Student: The target is the chemosensory pili system protein ChpC, or possibly one domain of it: MKENSQSLSCVMVPVCDRQLLLPNVSIAEVVDFSSTDAGANTPEWLVGFLDWRGLTLPVISYDAANGGSLTVPGDNRGRIIVLNTIGPAHQQAPFMALIIQGIPSQARLEEDQIRQLDGEAGPADLMQVEVDGETAWIPNLEYLESLALNAKP

The starting design is a minibinder of 73 residues: MSSRELRFILAAAYVKAQFFRIADNVAAELGGTATVEAVERRRGRTRTIRFTLRLVDEDGRETVEVETLEFED

Here is the predicted structure of the unmutated complex.
Amino acid sequence: MKENSQSLSCVMVPVCDRQLLLPNVSIAEVVDFSSTDAGANTPEWLVGFLDWRGLTLPVISYDAANGGSLTVPGDNRGRIIVLNTIGPAHQQAPFMALIIQGIPSQARLEEDQIRQLDGEAGPADLMQVEVDGETAWIPNLEYLESLALNAKP
Amino acid sequence: MSSRELRFILAAAYVKAQFFRIADNVAAELGGTATVEAVERRRGRTRTIRFTLRLVDEDGRETVEVETLEFED
Repeated sequence: MKENSQSLSCVMVPVCDRQLLLPNVSIAEVVDFSSTDAGANTPEWLVGFLDWRGLTLPVISYDAANGGSLTVPGDNRGRIIVLNTIGPAHQQAPFMALIIQGIPSQARLEEDQIRQLDGEAGPADLMQVEVDGETAWIPNLEYLESLALNAKP
Repeated sequence: MSSRELRFILAAAYVKAQFFRIADNVAAELGGTATVEAVERRRGRTRTIRFTLRLVDEDGRETVEVETLEFED
């Protein structure tokens, strides 16, 4: 039986020069960005660490992980998004965090509102899509989670 | 790919994310364990993905939730 004709509740998450498309259920929380320190000799994609609900979570830059540069948001525009992980190491690391460039917006995907685009995917991308006339990227969450798993304080 | 196939892929990603969110809530609130499994099968022109969420509480009681998505070429 076909079960994929219903609308999907997603969010569009702003990063440096693009938006990420995520299921809304992946988002555990969005918090204000405050400066953090990853320490010396860390990869550019590791922004720092967030104390969240008694856990210490690495904060990852999608942009840097994808081969670009880390862009630290301005003083009052940035956010950190905490996501439930979906990869094979979920039990070891059930949450991760990304630095984002602003407030996520809702995207309700009705039938025939999405199509694949032919953008060249970086390591943190699964595919480029168009959602109701706007371009977005579906991120490679498992890749980002693998980076987060290896990012110890 | 077609819009229908893309939508199927996204619906599957949604269910996977939903099941992992439930698994995290169970671990946080009940102290039990949870596992999420996805099994994809193709039979002729039909692709089926079955997601299984297994919850085991501290007493060893098991609850199973199943969600199945299907796509026909």

How does it sit on the target?

Tutor: All the structures and effects here come from structure prediction, with no binding measurements behind them. The binder lays its first helix across the target. At one end, its Met1 and Ser3 hydrogen-bond to target Gln116 and Ile114 respectively, while its Leu6 and Leu10 cover a hydrophobic patch around target Ile114, Met127 and Ile138. Binder Arg7 lies along the target's N-terminal loop, and binder Ala11 meets target Leu8.

In the middle, binder Tyr14 rests against target Leu8, Ser9, Pro23 and Val25 and hydrogen-bonds to target Asn24. Binder Ala17 sits on target Pro23, and binder Arg21 on target Val25. Further along, the binder's Lys16 forms a salt bridge with target Glu142, its Phe20 covers target Ile86 and His90, and its Asp24 hydrogen-bonds to target Asn84 and His90.

Student: What does the binder substitution S3R do?

Tutor: It is predicted to be helpful and is carried forward. At the start of the helix, serine bonds to the backbone of target Ile114, whereas arginine reaches the backbone of target Asp112. Its positive charge may suit that acidic loop, although it also comes close to target Arg115, and binder Leu10 loses touch with target Ile138.

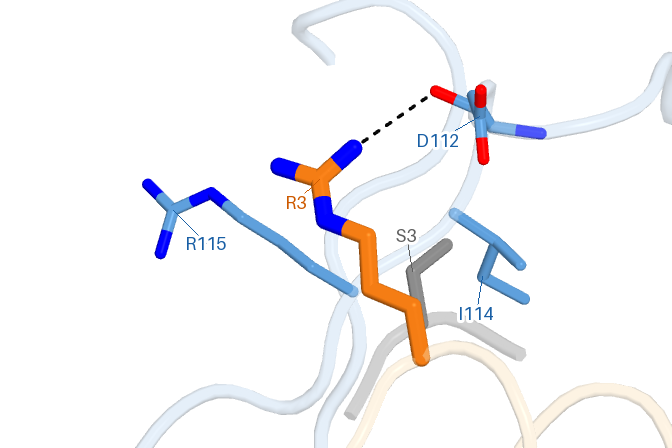
S3R, with the old side chain in gray, the new one in orange, and target Asp112, Ile114 and Arg115 in blue. Each close-up shows one of several predicted models, with close polar atoms joined by dashes; the description keeps to bonds found in a majority of the models.

Student: With Arg3 in place, how does F8S fare?

Tutor: The mutant ranks far lower, so Phe8 stays. This helix residue has no consistent contact with the target, yet with serine the binder cannot be placed reliably. The contacts don't explain it; perhaps the ring supports the binder's own fold.

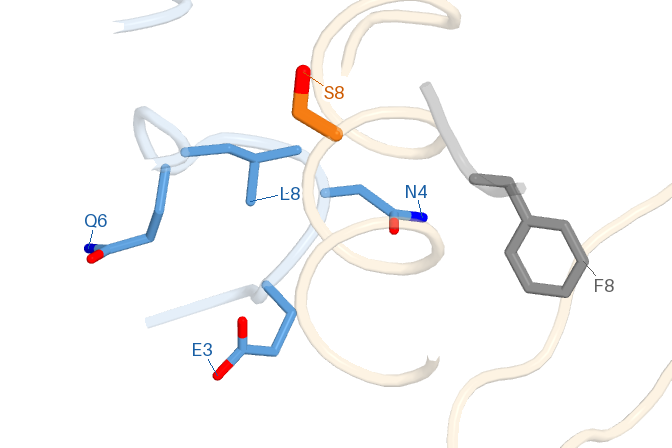
F8S laid onto the earlier design's pose, with target Glu3, Asn4, Gln6 and Leu8.

Student: And F20V, further along the helix?

Tutor: The predicted effect is strongly negative. Phenylalanine spans target Ile86 and His90, while valine reaches only His90. Binder Lys16 gains a bond to the backbone of target Ile86 but loses its salt bridge, and binder Arg21 leaves target Asn84. A short, branched side chain probably covers too little of this surface.

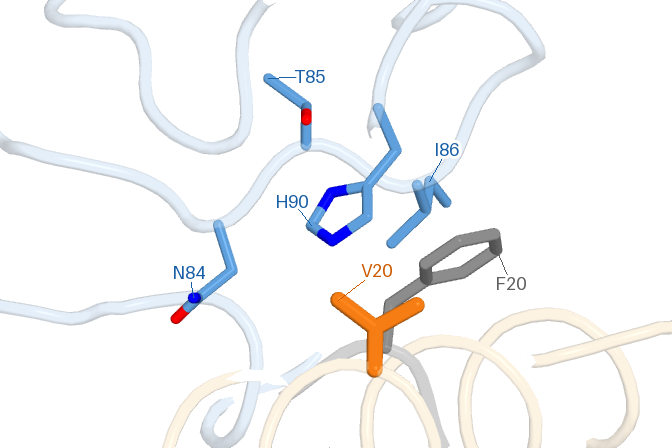
F20V beside target Asn84, Thr85, Ile86 and His90.

Student: What about E67F, in the binder's third strand?

Tutor: This mutant is expected to be a much weaker binder. Glutamate has no lasting target contact, and phenylalanine finds target Lys2. Binder Leu10 trades target Ile114 for Leu21 and Ile138, while binder Tyr14 loses target Ser9 and its hydrogen bond to target Asn24. The new contact may draw the binder into a poorer position.

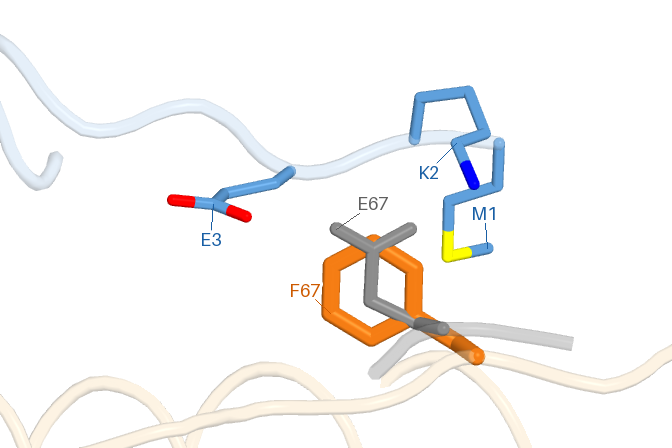
E67F with target Met1, Lys2 and Glu3.

Student: Back on the first helix, what happens with A11F?

Tutor: It is predicted to be very harmful. In the best design so far, alanine only grazes target Leu8, and with phenylalanine no dependable binding arrangement emerges. There is probably too little room for a ring.

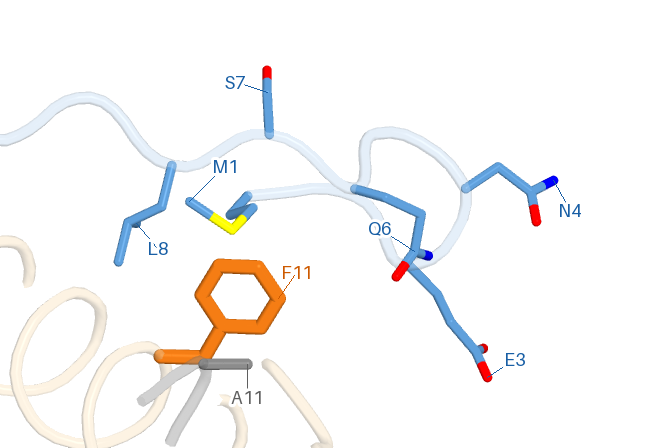
A11F with target Met1, Glu3, Asn4, Gln6, Ser7 and Leu8.

Student: How does D24N compare?

Tutor: It ranks higher, so the best design so far now carries S3R and D24N. Asparagine keeps aspartate's hydrogen bonds to target Asn84 and His90 and its contact with target Phe95, and adds a bond to the backbone of target Pro94. An amide can donate a hydrogen bond to a backbone carbonyl, which a charged carboxylate cannot. That may explain the gain, even though binder Arg21 loses its bonds to the backbone of target Val25 and Ile27.

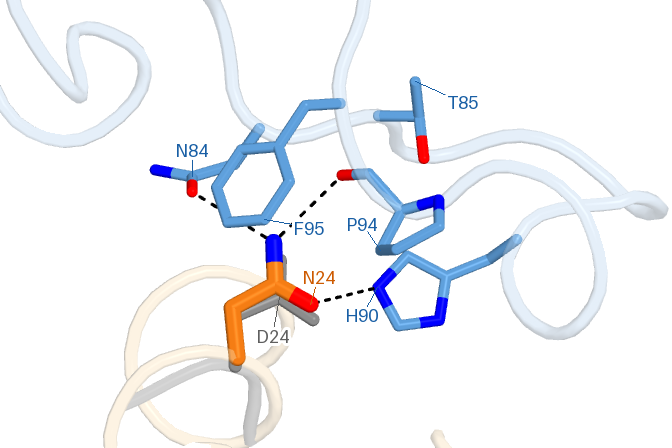
D24N among target Asn84, Thr85, His90, Pro94 and Phe95.

Student: What does R21Q do to that double mutant?

Tutor: It is predicted to be harmless, but brings no gain and is not kept. Both side chains lie against target Val25, and glutamine also bonds to its backbone. A positive charge seems unnecessary here.

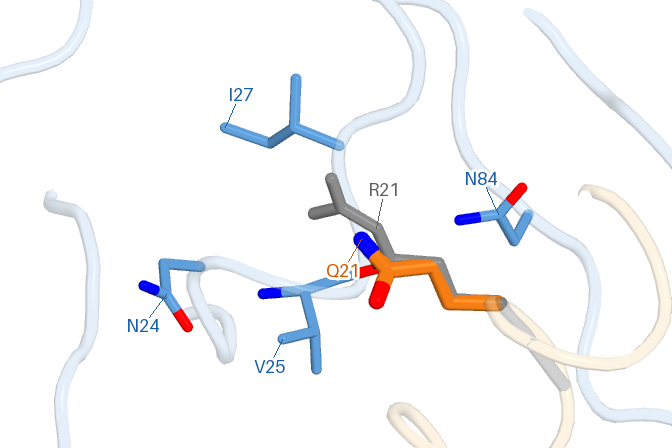
R21Q near target Asn24, Val25, Ile27 and Asn84.

Student: And F20Y?

Tutor: The ranking hardly moves, and Phe20 stays. Tyrosine covers target Ile86 and His90 just as phenylalanine does. Taken with the valine mutant, this suggests that the ring matters and the hydroxyl adds little.

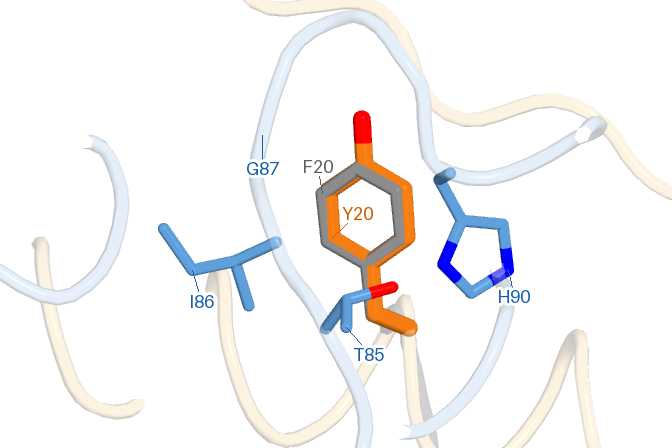
F20Y beside target Thr85, Ile86, Gly87 and His90.

Student: What comes of L10M?

Tutor: The predicted effect is neutral, so leucine remains. Leucine touches target Ile114, and the longer, flexible methionine also reaches target Leu21, Leu109 and Ile138. Either hydrophobic side chain appears to serve, and touching more residues need not improve a design.

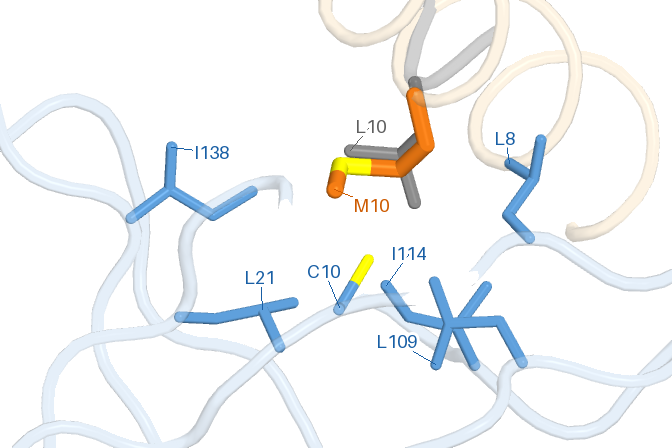
L10M among target Leu8, Cys10, Leu21, Leu109, Ile114 and Ile138.

Student: What if the binder takes N24S?

Tutor: That mutant ranks about level, and asparagine is retained. Serine still touches target Asn84, though without the hydrogen bond, and keeps the contact with target Phe95 and the bonds to target His90 and the Pro94 backbone. Serine and asparagine share that backbone bond, which aspartate lacks, so a neutral donor may be what suits this site.

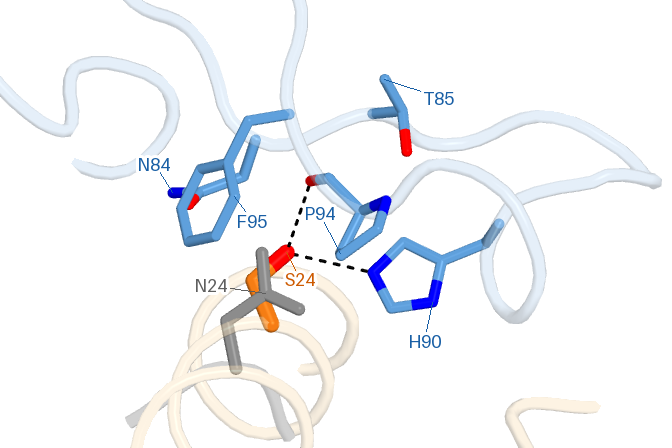
N24S with target Asn84, Thr85, His90, Pro94 and Phe95.

Student: How about E67R?

Tutor: No real change is predicted, and Glu67 stays. Neither side chain holds a contact with the target from this strand, which is probably why reversing the charge matters so little.

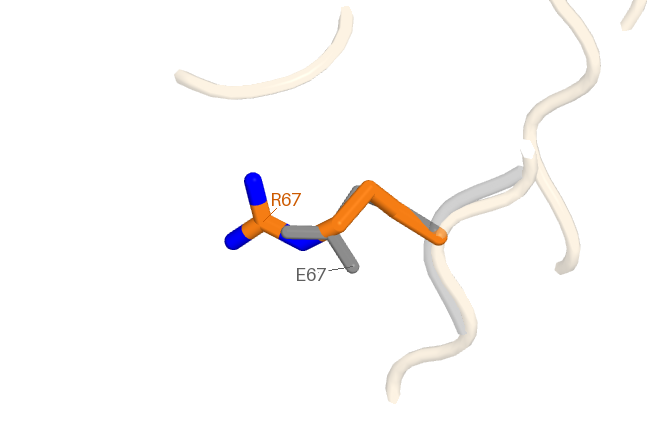
E67R, with no target residue close enough to draw.

Student: What does R7F do on the first helix?

Tutor: It is predicted to be harmless, though it is not adopted. Arginine bonds to the backbone of target Gln6 and lies against target Gln6, Ser7 and Leu8. Phenylalanine gives up the bond, keeps those neighbours and adds target Glu110 and Glu111. The broader packing may offset the lost bond.

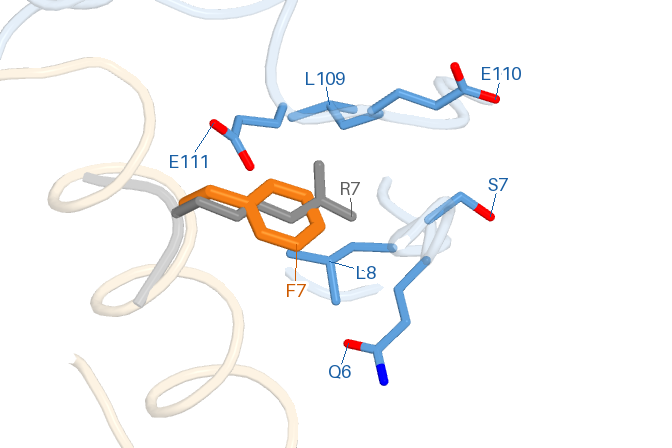
R7F with target Gln6, Ser7, Leu8, Leu109, Glu110 and Glu111.

Student: And R7L, at the same position?

Tutor: It ranks about the same as the best design so far, which keeps arginine. Leucine rests on target Gln6, Leu8 and Glu111 without arginine's hydrogen bond. Apparently neither a charge nor a ring is required.

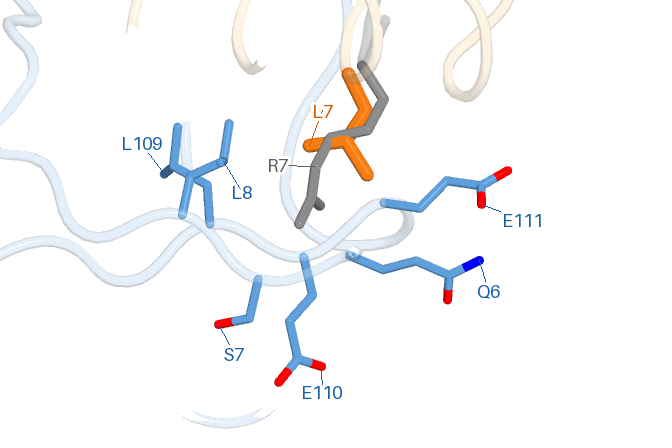
R7L beside target Gln6, Ser7, Leu8, Leu109, Glu110 and Glu111.

Student: What is the effect of R3N?

Tutor: The mutant is expected to bind about as well, and Arg3 stays. Asparagine loses the bond to the backbone of target Asp112, but settles against target Arg115 without bringing like charges together. These changes may cancel, so a positive charge does not seem essential here.

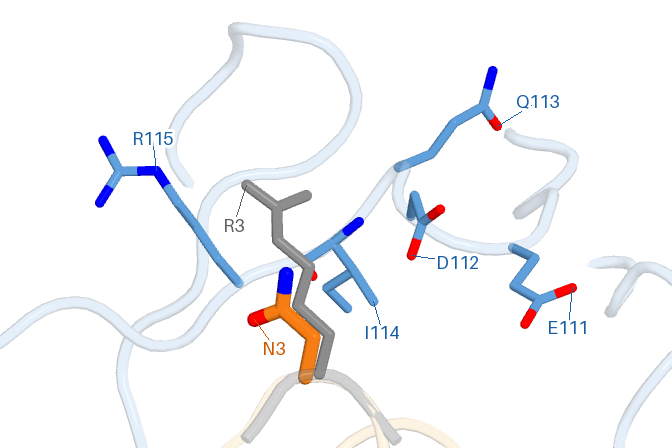
R3N along target Glu111, Asp112, Gln113, Ile114 and Arg115.

Student: How does Q18M fare?

Tutor: Its predicted effect is negligible, and it is not carried forward. Glutamine and methionine each only brush target Val25, so this helix position probably lies at the rim of the interface.

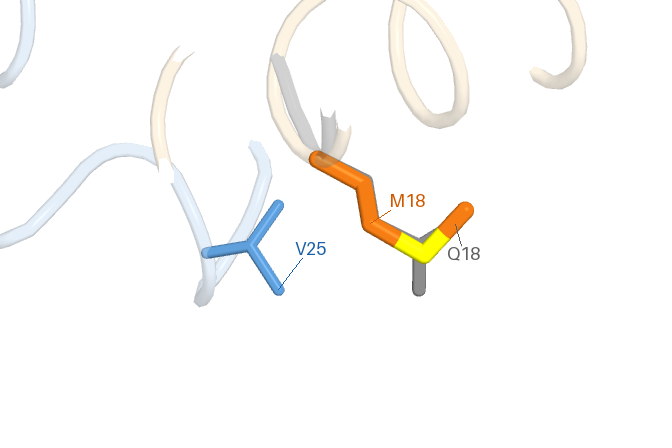
Q18M next to target Val25.

Student: And its neighbour, with A17V?

Tutor: That mutant is expected to be a weaker binder. Alanine sits on target Pro23, and valine also meets target Val25 and Ser26. Despite the added contacts, its bulk may crowd a close fit, and branching near the backbone generally suits a helix less well.

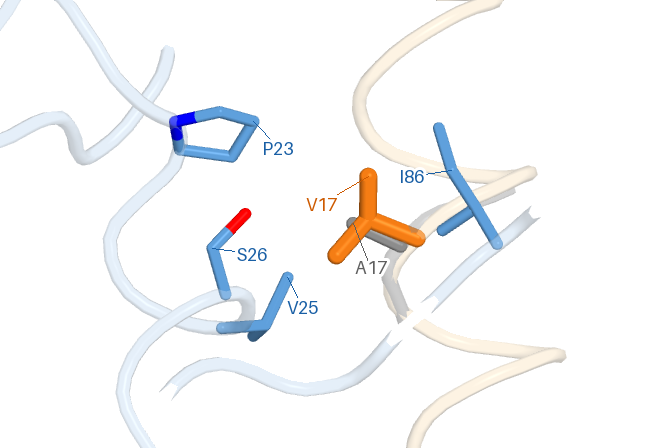
A17V with target Pro23, Val25, Ser26 and Ile86.

Student: What happens with L6W?

Tutor: It ranks far lower. Leucine fits against target Ile114, Arg115, Gln116 and Met127, whereas tryptophan loses Arg115 and Met127 and picks up target Glu111. Binder Met1 and Arg3 lose their hydrogen bonds to the target, and new contacts, including a salt bridge from binder Arg4 to target Glu111, do not compensate. The large ring seems to displace this end of the helix.

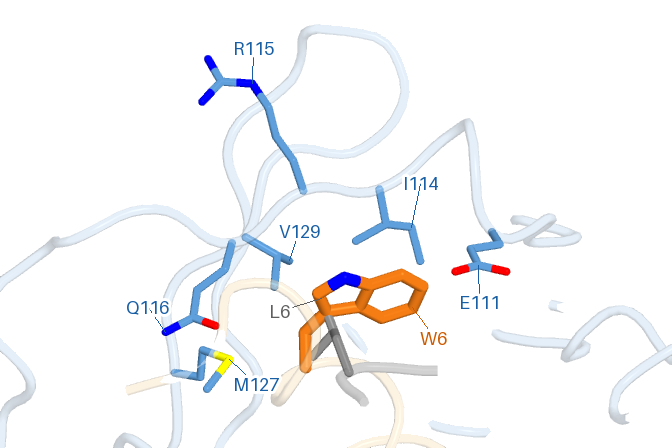
L6W among target Glu111, Ile114, Arg115, Gln116, Met127 and Val129.

Student: What about R7K?

Tutor: The predicted effect is neutral, and arginine stays. Lysine keeps the bond to the backbone of target Gln6 and adds another to that of target Asn4. Its packing shifts from target Gln6 and Ser7 to Glu111, with Leu8 retained. This part of the target appears to accommodate varied side chains.

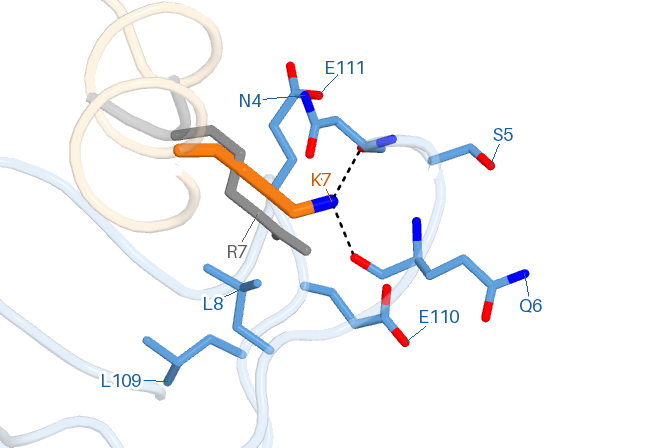
R7K with target Asn4, Ser5, Gln6, Leu8, Leu109, Glu110 and Glu111.

Student: And L10K?

Tutor: It is predicted to be severely harmful. Leucine rests on target Ile114, but with lysine the binder's placement becomes uncertain. Since methionine is tolerated, length is an unlikely cause; the more likely one is the cost of burying a charge in a hydrophobic patch.

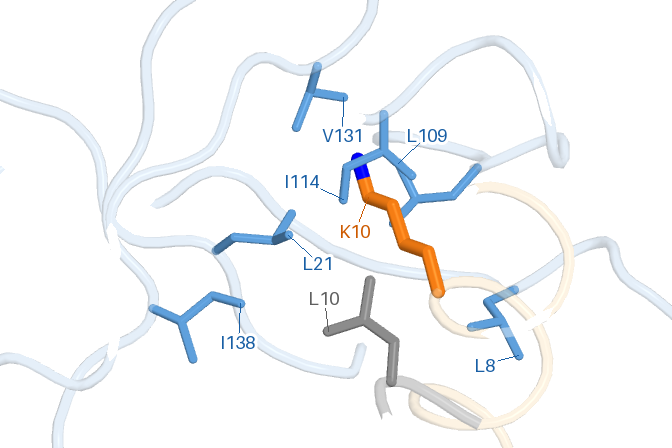
L10K laid onto the earlier design's pose, with target Leu8, Leu21, Leu109, Ile114, Val131 and Ile138.

Student: Which design is best overall?

Tutor: The one carrying S3R and D24N: MSRRELRFILAAAYVKAQFFRIANNVAAELGGTATVEAVERRRGRTRTIRFTLRLVDEDGRETVEVETLEFED

It ranks far higher than the starting design, and its interface is predicted with confidence. The first helix makes most of the contacts, joined by backbone hydrogen bonds from binder Met1 to target Gln116 and from binder Ala34 to target Gln91.

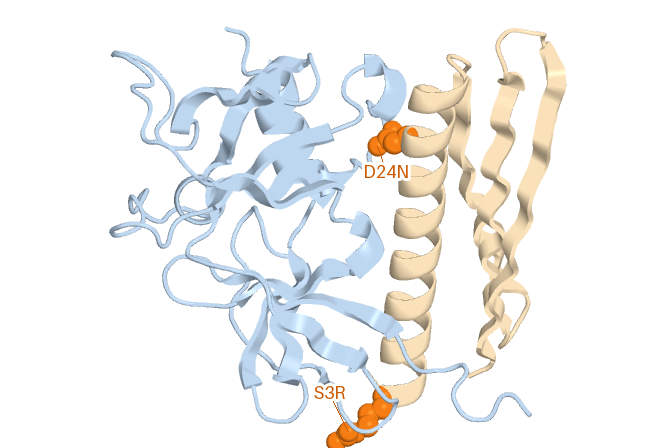
The whole final complex, with the target in pale blue, the binder in pale orange and the side chains changed by S3R and D24N as orange spheres.

Student: So what does this target want from a binder?

Tutor: The predictions favor a helix whose side chains match the space available. On the binder, that means leucine at position 6 and leucine or methionine at 10, facing the patch around target Ile114, with small alanines at 11 and 17 and an aromatic ring at 20 over target Ile86 and His90. Binder Tyr14 and Lys16 make prominent contacts too, although no substitution tests them.

At binder position 24, the predictions favor a neutral hydrogen-bond donor, asparagine or serine, within reach of the backbone of target Pro94. At position 3, arginine does better than serine, and asparagine does about as well as arginine. Binder positions 7, 18 and 21 accept the alternatives tried.

The predictions weigh against extra bulk at binder positions 6, 11 and 17, lysine at 10, and shrinking the ring at 20 to valine. They also disfavor serine at 8 and phenylalanine at 67, so even a position with no regular target contact is not automatically free to change.